The binder covers a short strand of its target, a LytTR family transcriptional regulator, together with neighbouring loops and the edge of a helix. In the starting model, a binder strand pairs with the target strand, while the binder's first helix lies against a loop bearing an asparagine and a tyrosine. All structures here are computed, and every effect comes from a prediction of the interface rather than a measurement.

Target sequence: MKFHLSGLFFSVWVYTNFVRPKAQNTMKMPKILKDLSQESICYLESSVNYTLLYMRDGKSIVSGYNIKVFEQIFAKNEFIKINRSKIVNVTFIQKTFTSNRTCTVHLANGDRITIARRRLTTLKESHPAIF

Starting binder: QREIIIDPDGFNPEQLYEVVVDLAEEDDIEQVVSVVQQLLEYARGKSDEERREIKNKLREAAKFLSPEIRRVVEELINQ

Swaps are always in the binder. Each variant is built on and compared with the working design, the best so far.

## Arg2 and Phe11

The first variant changes arginine 2 to proline and phenylalanine 11 to leucine, both in loops. Arg2 lies against target Tyr54, Lys59 and Ser60, hydrogen-bonding to the serine; Phe11 covers target Val62, Ser63 and Gly64. Predicted binding is much stronger, and this becomes the working design. The binder shifts, with Pro2 only grazing target Lys59 and Leu11 grazing Gly64. Thinner contacts do not explain the gain, though removing a positive charge near Lys59 may help. Neither swap can be credited alone.

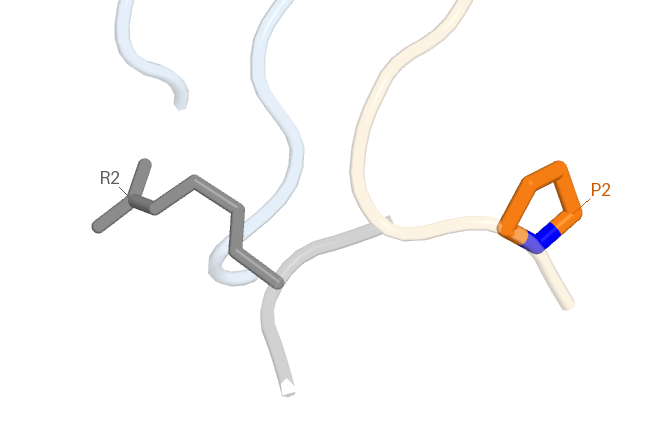
Arginine 2 to proline, with no target residue near enough to draw; close-ups show old side chains in gray, new ones in orange and target residues in blue. In every panel, a dashed line is a polar contact in that particular model; some don't hold up in repeat predictions, and the text doesn't count them.

## Leu23

Leucine 23 to tryptophan alters a first-helix residue that rests on target Phe3. The variant comes out far behind in the prediction. Trp23 only brushes target Tyr50, Leu52 and Val62 in a shifted pose, suggesting that its bulky ring fits poorly.

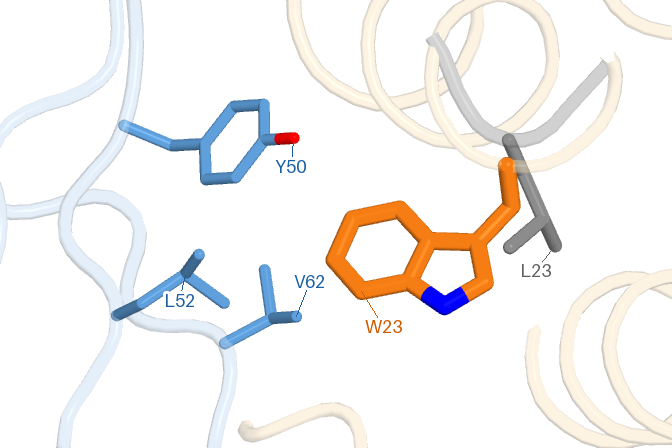
Leucine 23 to tryptophan, with target Tyr50, Leu52 and Val62.

## Asp9

Aspartate 9 to glutamate lengthens a loop residue that contacts target Lys31 and Tyr65, hydrogen-bonding to the lysine's backbone and to the tyrosine. Predicted binding is essentially unchanged, and the swap is not kept. Glu9 makes the same contacts, so either carboxylate seems to serve.

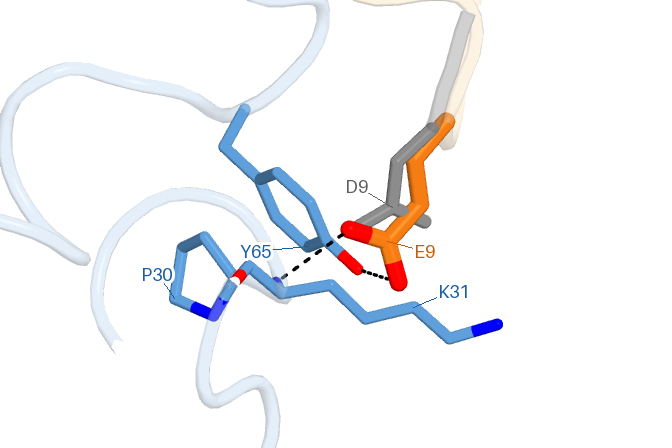
Aspartate 9 to glutamate, with target Pro30, Lys31 and Tyr65.

## Asp9 and Glu26

Aspartate 9 to glutamate is now paired with glutamate 26 to arginine, at a helix position touching target Phe3. The variant ranks about level and is set aside. Glu9 again preserves the bonds to target Lys31 and Tyr65, while Arg26 has no stable contact, suggesting that Glu26's contact matters little.

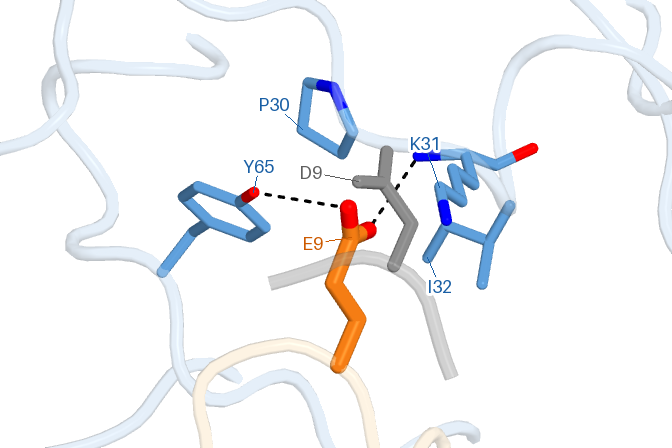
Aspartate 9 to glutamate, with target Pro30, Lys31, Ile32 and Tyr65.

## Glu14 and Val19

Two helix swaps follow, glutamate 14 to asparagine and valine 19 to alanine. Glu14 grazes target Asn49, and Val19 sits against target Tyr50. The pair is predicted to weaken binding greatly. Asn14 makes no lasting contact, and Ala19 scarcely reaches target Tyr50 and Val62. Lost hydrophobic packing is a plausible cause, though the swaps are not separated.

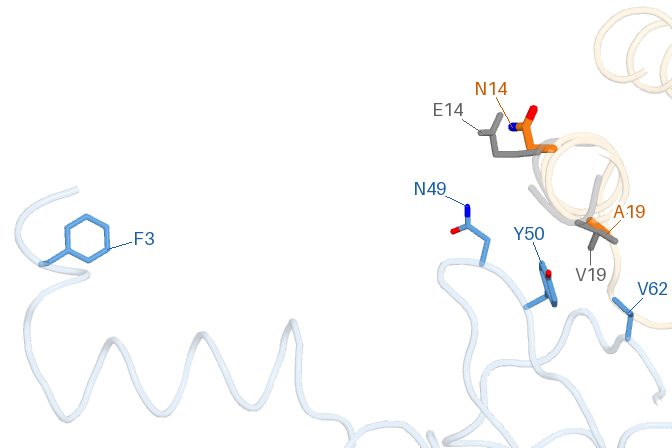
Valine 19 to alanine and glutamate 14 to asparagine, with target Phe3, Asn49, Tyr50 and Val62.

## Ile5 and Asp22

Isoleucine 5 to alanine accompanies aspartate 22 to valine. Ile5, in the strand, forms backbone hydrogen bonds with target Ser60 and Val62; Asp22, in the helix, touches and hydrogen-bonds to target Tyr50. This variant ranks far worse, and the model cannot place it reliably. Alanine favors strands less than isoleucine, and valine's side chain cannot hydrogen-bond, so either could be responsible.

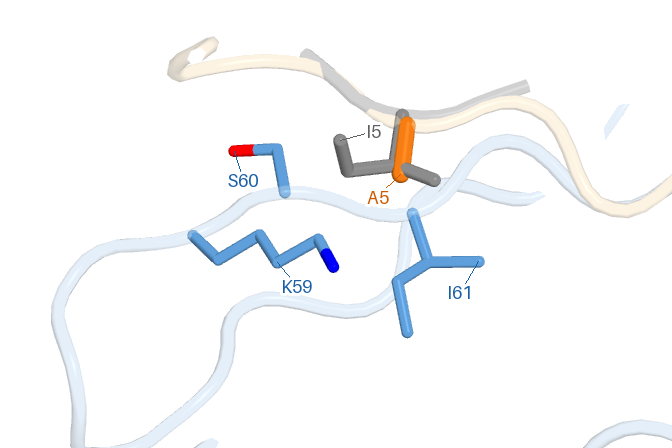
Isoleucine 5 to alanine, with target Lys59, Ser60 and Ile61.

## Ile5

Isoleucine 5 to valine trims the same strand residue by one carbon. The prediction hardly changes, and isoleucine stays. Val5 retains the backbone bonds to target Ser60 and Val62, probably because it is also beta-branched and suits a strand.

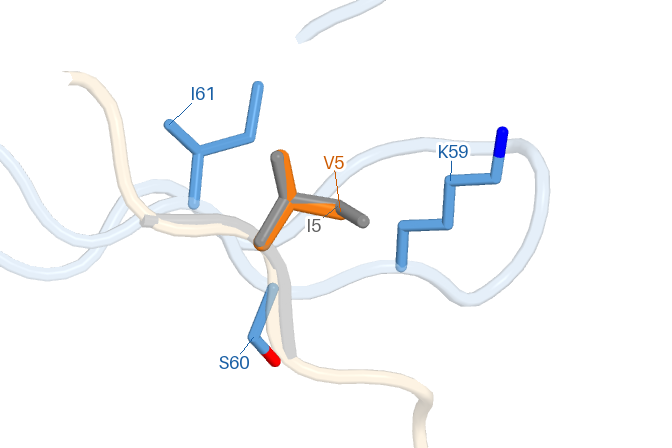
Isoleucine 5 to valine, with target Lys59, Ser60 and Ile61.

## Glu14 and Val21

Glutamate 14 to proline is combined with valine 21 to alanine. Glu14 lightly touches target Asn49, whereas Val21 has no regular target contact. Together the swaps are expected to reduce affinity sharply. In the altered pose, Pro14 meets target Phe18 and Pro21, and Ala21 grazes target Phe10. These contacts do not explain the loss; the swaps may disturb the helix or its support.

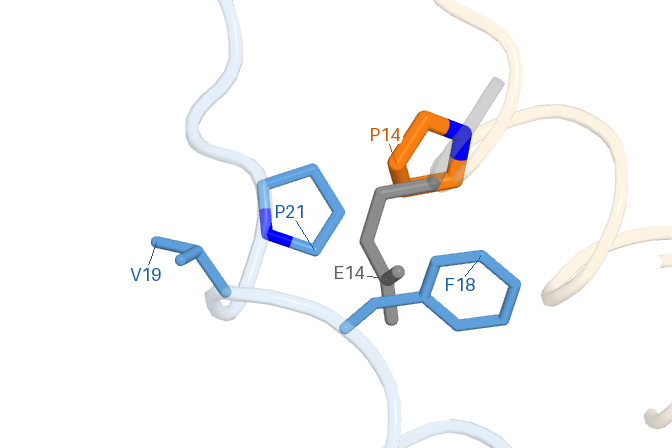
Glutamate 14 to proline, with target Phe18, Val19 and Pro21.

## Pro2 and Leu11

Proline 2 to methionine and leucine 11 to threonine replace residues that skim target Lys59 and Gly64, respectively. Predicted binding is much weaker. Met2 brushes target Tyr54, Gly58 and Ser60, and Thr11 gains a hydrogen bond to the target's Gly64 backbone. That bond may not compensate for losing proline's rigidity or leucine's hydrophobic bulk.

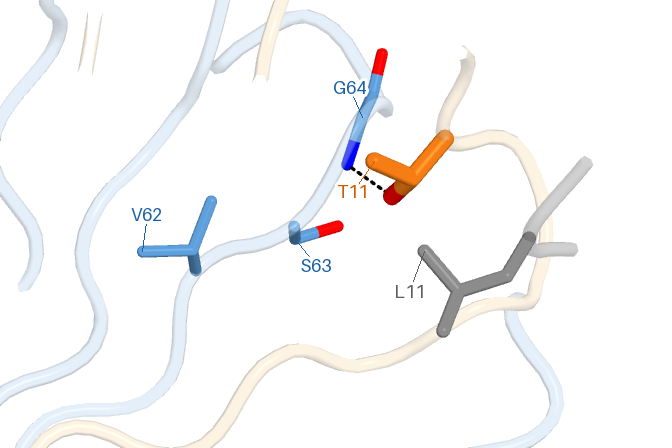
Leucine 11 to threonine, with target Val62, Ser63 and Gly64.

## Asp7 and Glu18

This variant changes aspartate 7 to arginine and glutamate 18 to arginine. Asp7, just beyond the strand, touches target Ile32 and pairs its backbone with target Val62; Glu18, in the helix, leans on target Asn49. It falls far behind in the prediction, with no dependable binding pose. Two charge reversals may be unwelcome on a surface carrying lysines, though their separate effects are unknown.

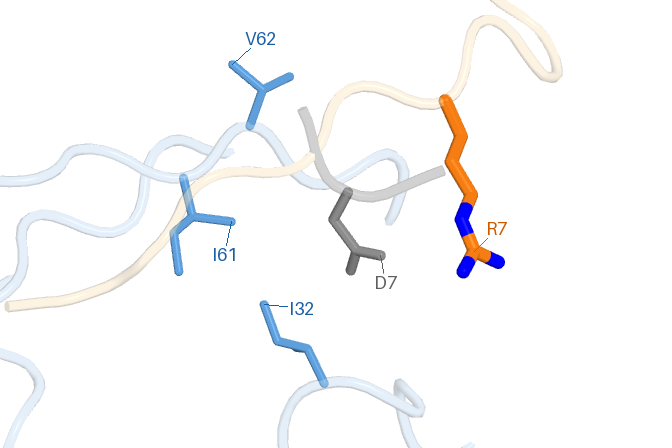
Aspartate 7 to arginine, overlaid on the working design's pose, with target Ile32, Ile61 and Val62.

## Ile6

Isoleucine 6 to leucine reshapes a strand side chain resting on target Val62. The variant ranks worse. Leu6 still meets Val62, so the contacts offer no explanation, but losing beta-branching may make the strand less stable.

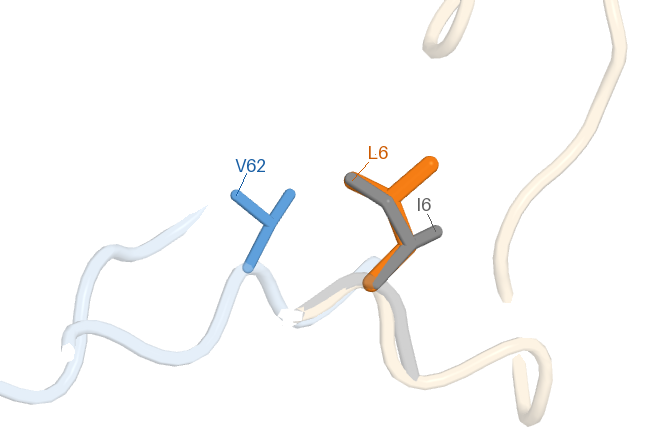
Isoleucine 6 to leucine, with target Val62.

## Asp9 and Gln15

Aspartate 9 to leucine comes with glutamine 15 to threonine. Asp9 bonds to target Lys31 and Tyr65, while Gln15, in the helix, contacts target Asn49 and Gly64 and hydrogen-bonds to both backbones. Affinity is expected to drop steeply. Thr15 keeps the Asn49 bond and touches target Tyr50. Leu9 still touches Tyr65 but forms neither hydrogen bond, and binder Asp7 leaves target Ile32. A loosened loop could account for the decline, although threonine may contribute.

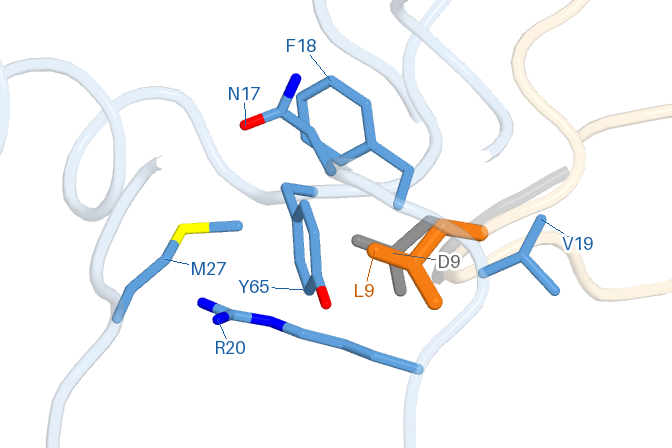
Aspartate 9 to leucine, with target residues including Phe18, Met27 and Tyr65.

## Ile5 and Glu18

Isoleucine 5 to threonine and glutamate 18 to asparagine alter the residue paired with target Ser60 and Val62 and the one against target Asn49. Predicted binding stays about the same, so neither is retained. Thr5, also beta-branched, preserves the strand pairing. Asn18 hydrogen-bonds to Asn49 and touches target Tyr50, suggesting that a neutral polar residue can serve here.

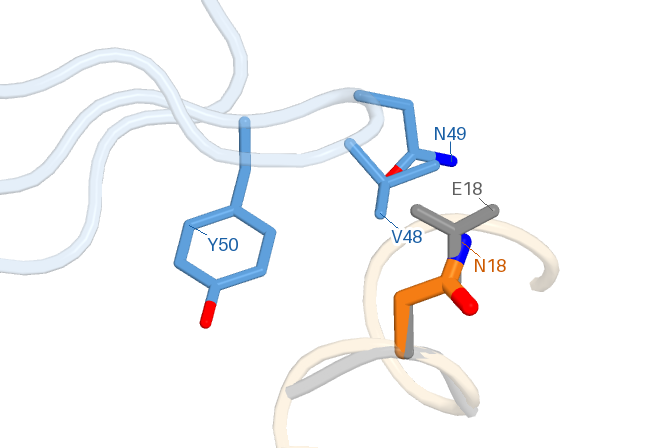
Glutamate 18 to asparagine, with target Val48, Asn49 and Tyr50.

## Gln15

Glutamine 15 to alanine removes the side chain that reaches the backbones of target Asn49 and Gly64. The variant comes out ahead in the prediction and becomes the working design. Ala15 loses both hydrogen bonds but still rests on Asn49. Binder Glu14 now settles against Asn49 too, and Glu18 contacts target Val48 and bonds to its backbone. The small, helix-favoring residue probably lets the helix seat more closely.

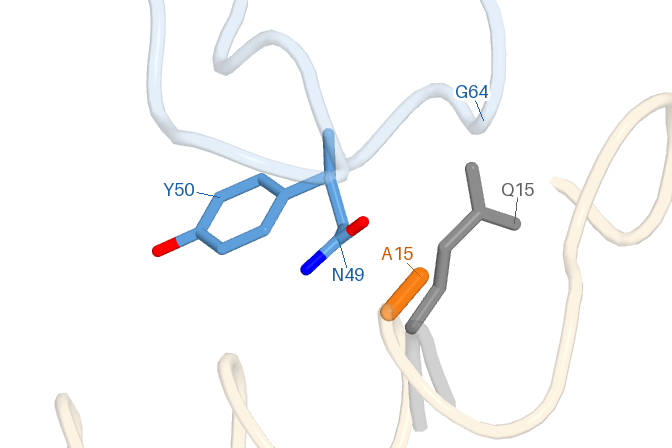
Glutamine 15 to alanine, with target Asn49, Tyr50 and Gly64.

## Pro2 and Ala15

Proline 2 to isoleucine is paired with alanine 15 to leucine. Pro2 now skims target Gly58, and Ala15 touches target Asn49. The variant ranks far worse. Ile2 grazes target Gly58 and Ser60, and Leu15 lies against target Tyr50 and Gly64. Binder Glu14 loses target Asn49, and binder Val19 loses target Val62. Leucine may wedge the helix away, though losing proline could also matter.

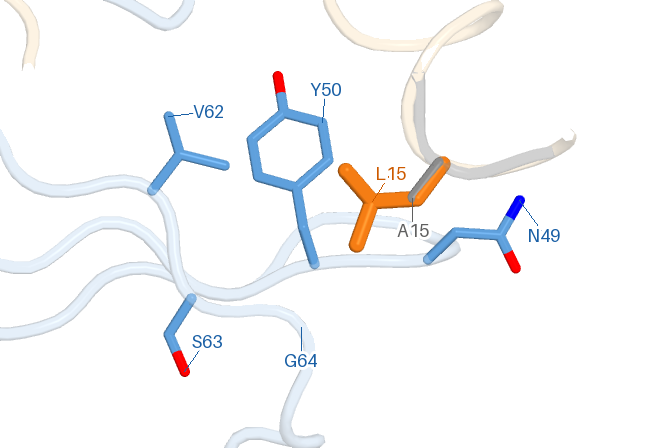
Alanine 15 to leucine, with target Asn49, Tyr50, Val62, Ser63 and Gly64.

## Gly10

Glycine 10 to glutamine adds a side chain to a loop position in slight contact with target Gly64 and Tyr65. The swap is predicted to weaken binding. Gln10 presses more fully on both residues, so the cost may lie in a loop conformation that glycine adopts more easily.

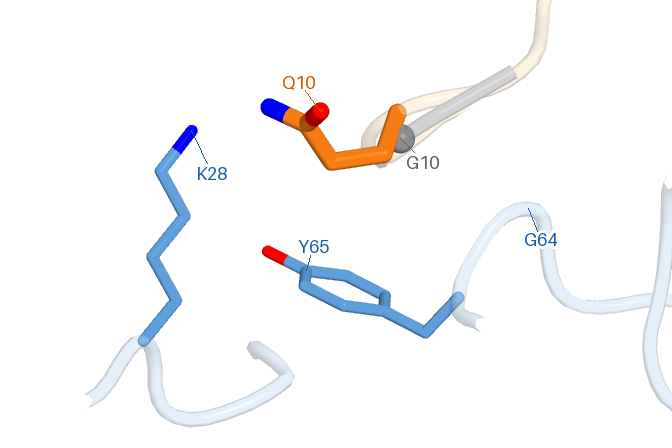
Glycine 10 to glutamine, with target Lys28, Gly64 and Tyr65.

## Ile6 and Asp9

Isoleucine 6 to proline and aspartate 9 to tyrosine replace the residue on target Val62 and the one bonded to target Lys31 and Tyr65. Predicted binding is far weaker, and no trustworthy pose emerges. Proline could disrupt the strand, and tyrosine is a bulky substitute for a carboxylate; either might suffice.

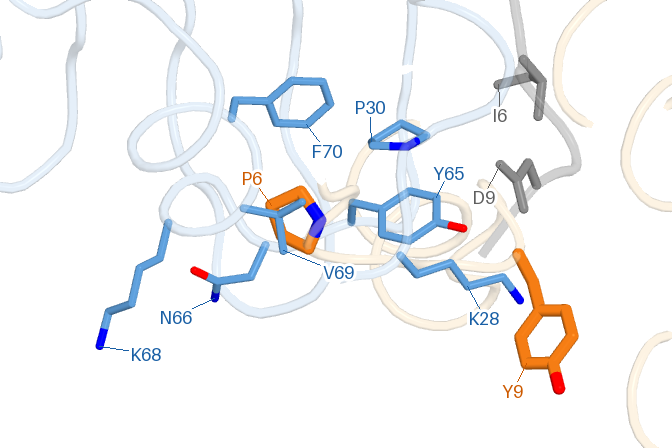
Aspartate 9 to tyrosine and isoleucine 6 to proline, overlaid on the working design's pose, with target residues including Pro30, Tyr65 and Asn66.

## What the predictions favor

The best design carries arginine 2 to proline, phenylalanine 11 to leucine and glutamine 15 to alanine. It ranks far better than the start, with a confidently predicted interface.

Final binder: QPEIIIDPDGLNPEALYEVVVDLAEEDDIEQVVSVVQQLLEYARGKSDEERREIKNKLREAAKFLSPEIRRVVEELINQ

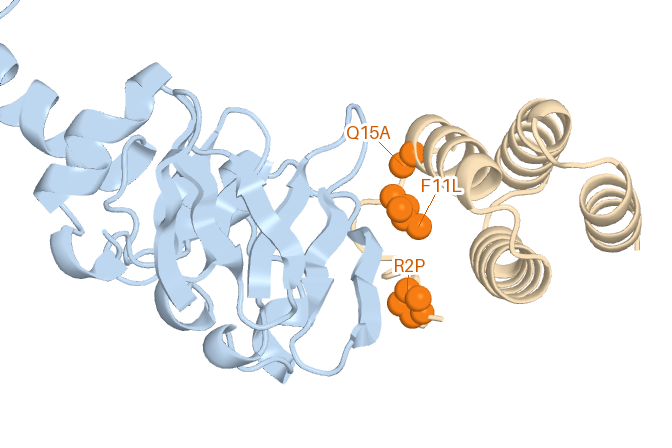
The final complex, with the target in pale blue, the binder in pale orange and side chains that differ from the start as orange spheres.

The predictions favor a binder whose residues 3, 5 and 7 pair through their backbones with target Ser60 and Val62. Position 5 accepts the beta-branched isoleucine, valine or threonine, while position 6 prefers isoleucine to leucine. In the following loop, position 9 suits an acidic side chain facing target Lys31 and Tyr65, and position 10 suits glycine. Pro2 and Leu11 are favored as a pair.

Against the target's Val48 to Tyr50 loop, the binder's helix does best with a small residue at 15 and accepts glutamate or asparagine at 18. Hydrophobic Val19 and hydrogen-bonding Asp22 engage target Tyr50, though neither is tested alone.

The predictions discourage tryptophan at 23 and, on the weaker evidence of paired swaps, proline at 6 or 14, arginine at 7 and 18, and large hydrophobic residues at 9 or 15. Added contacts alone are a poor guide on this surface, where fit and backbone shape appear to matter more.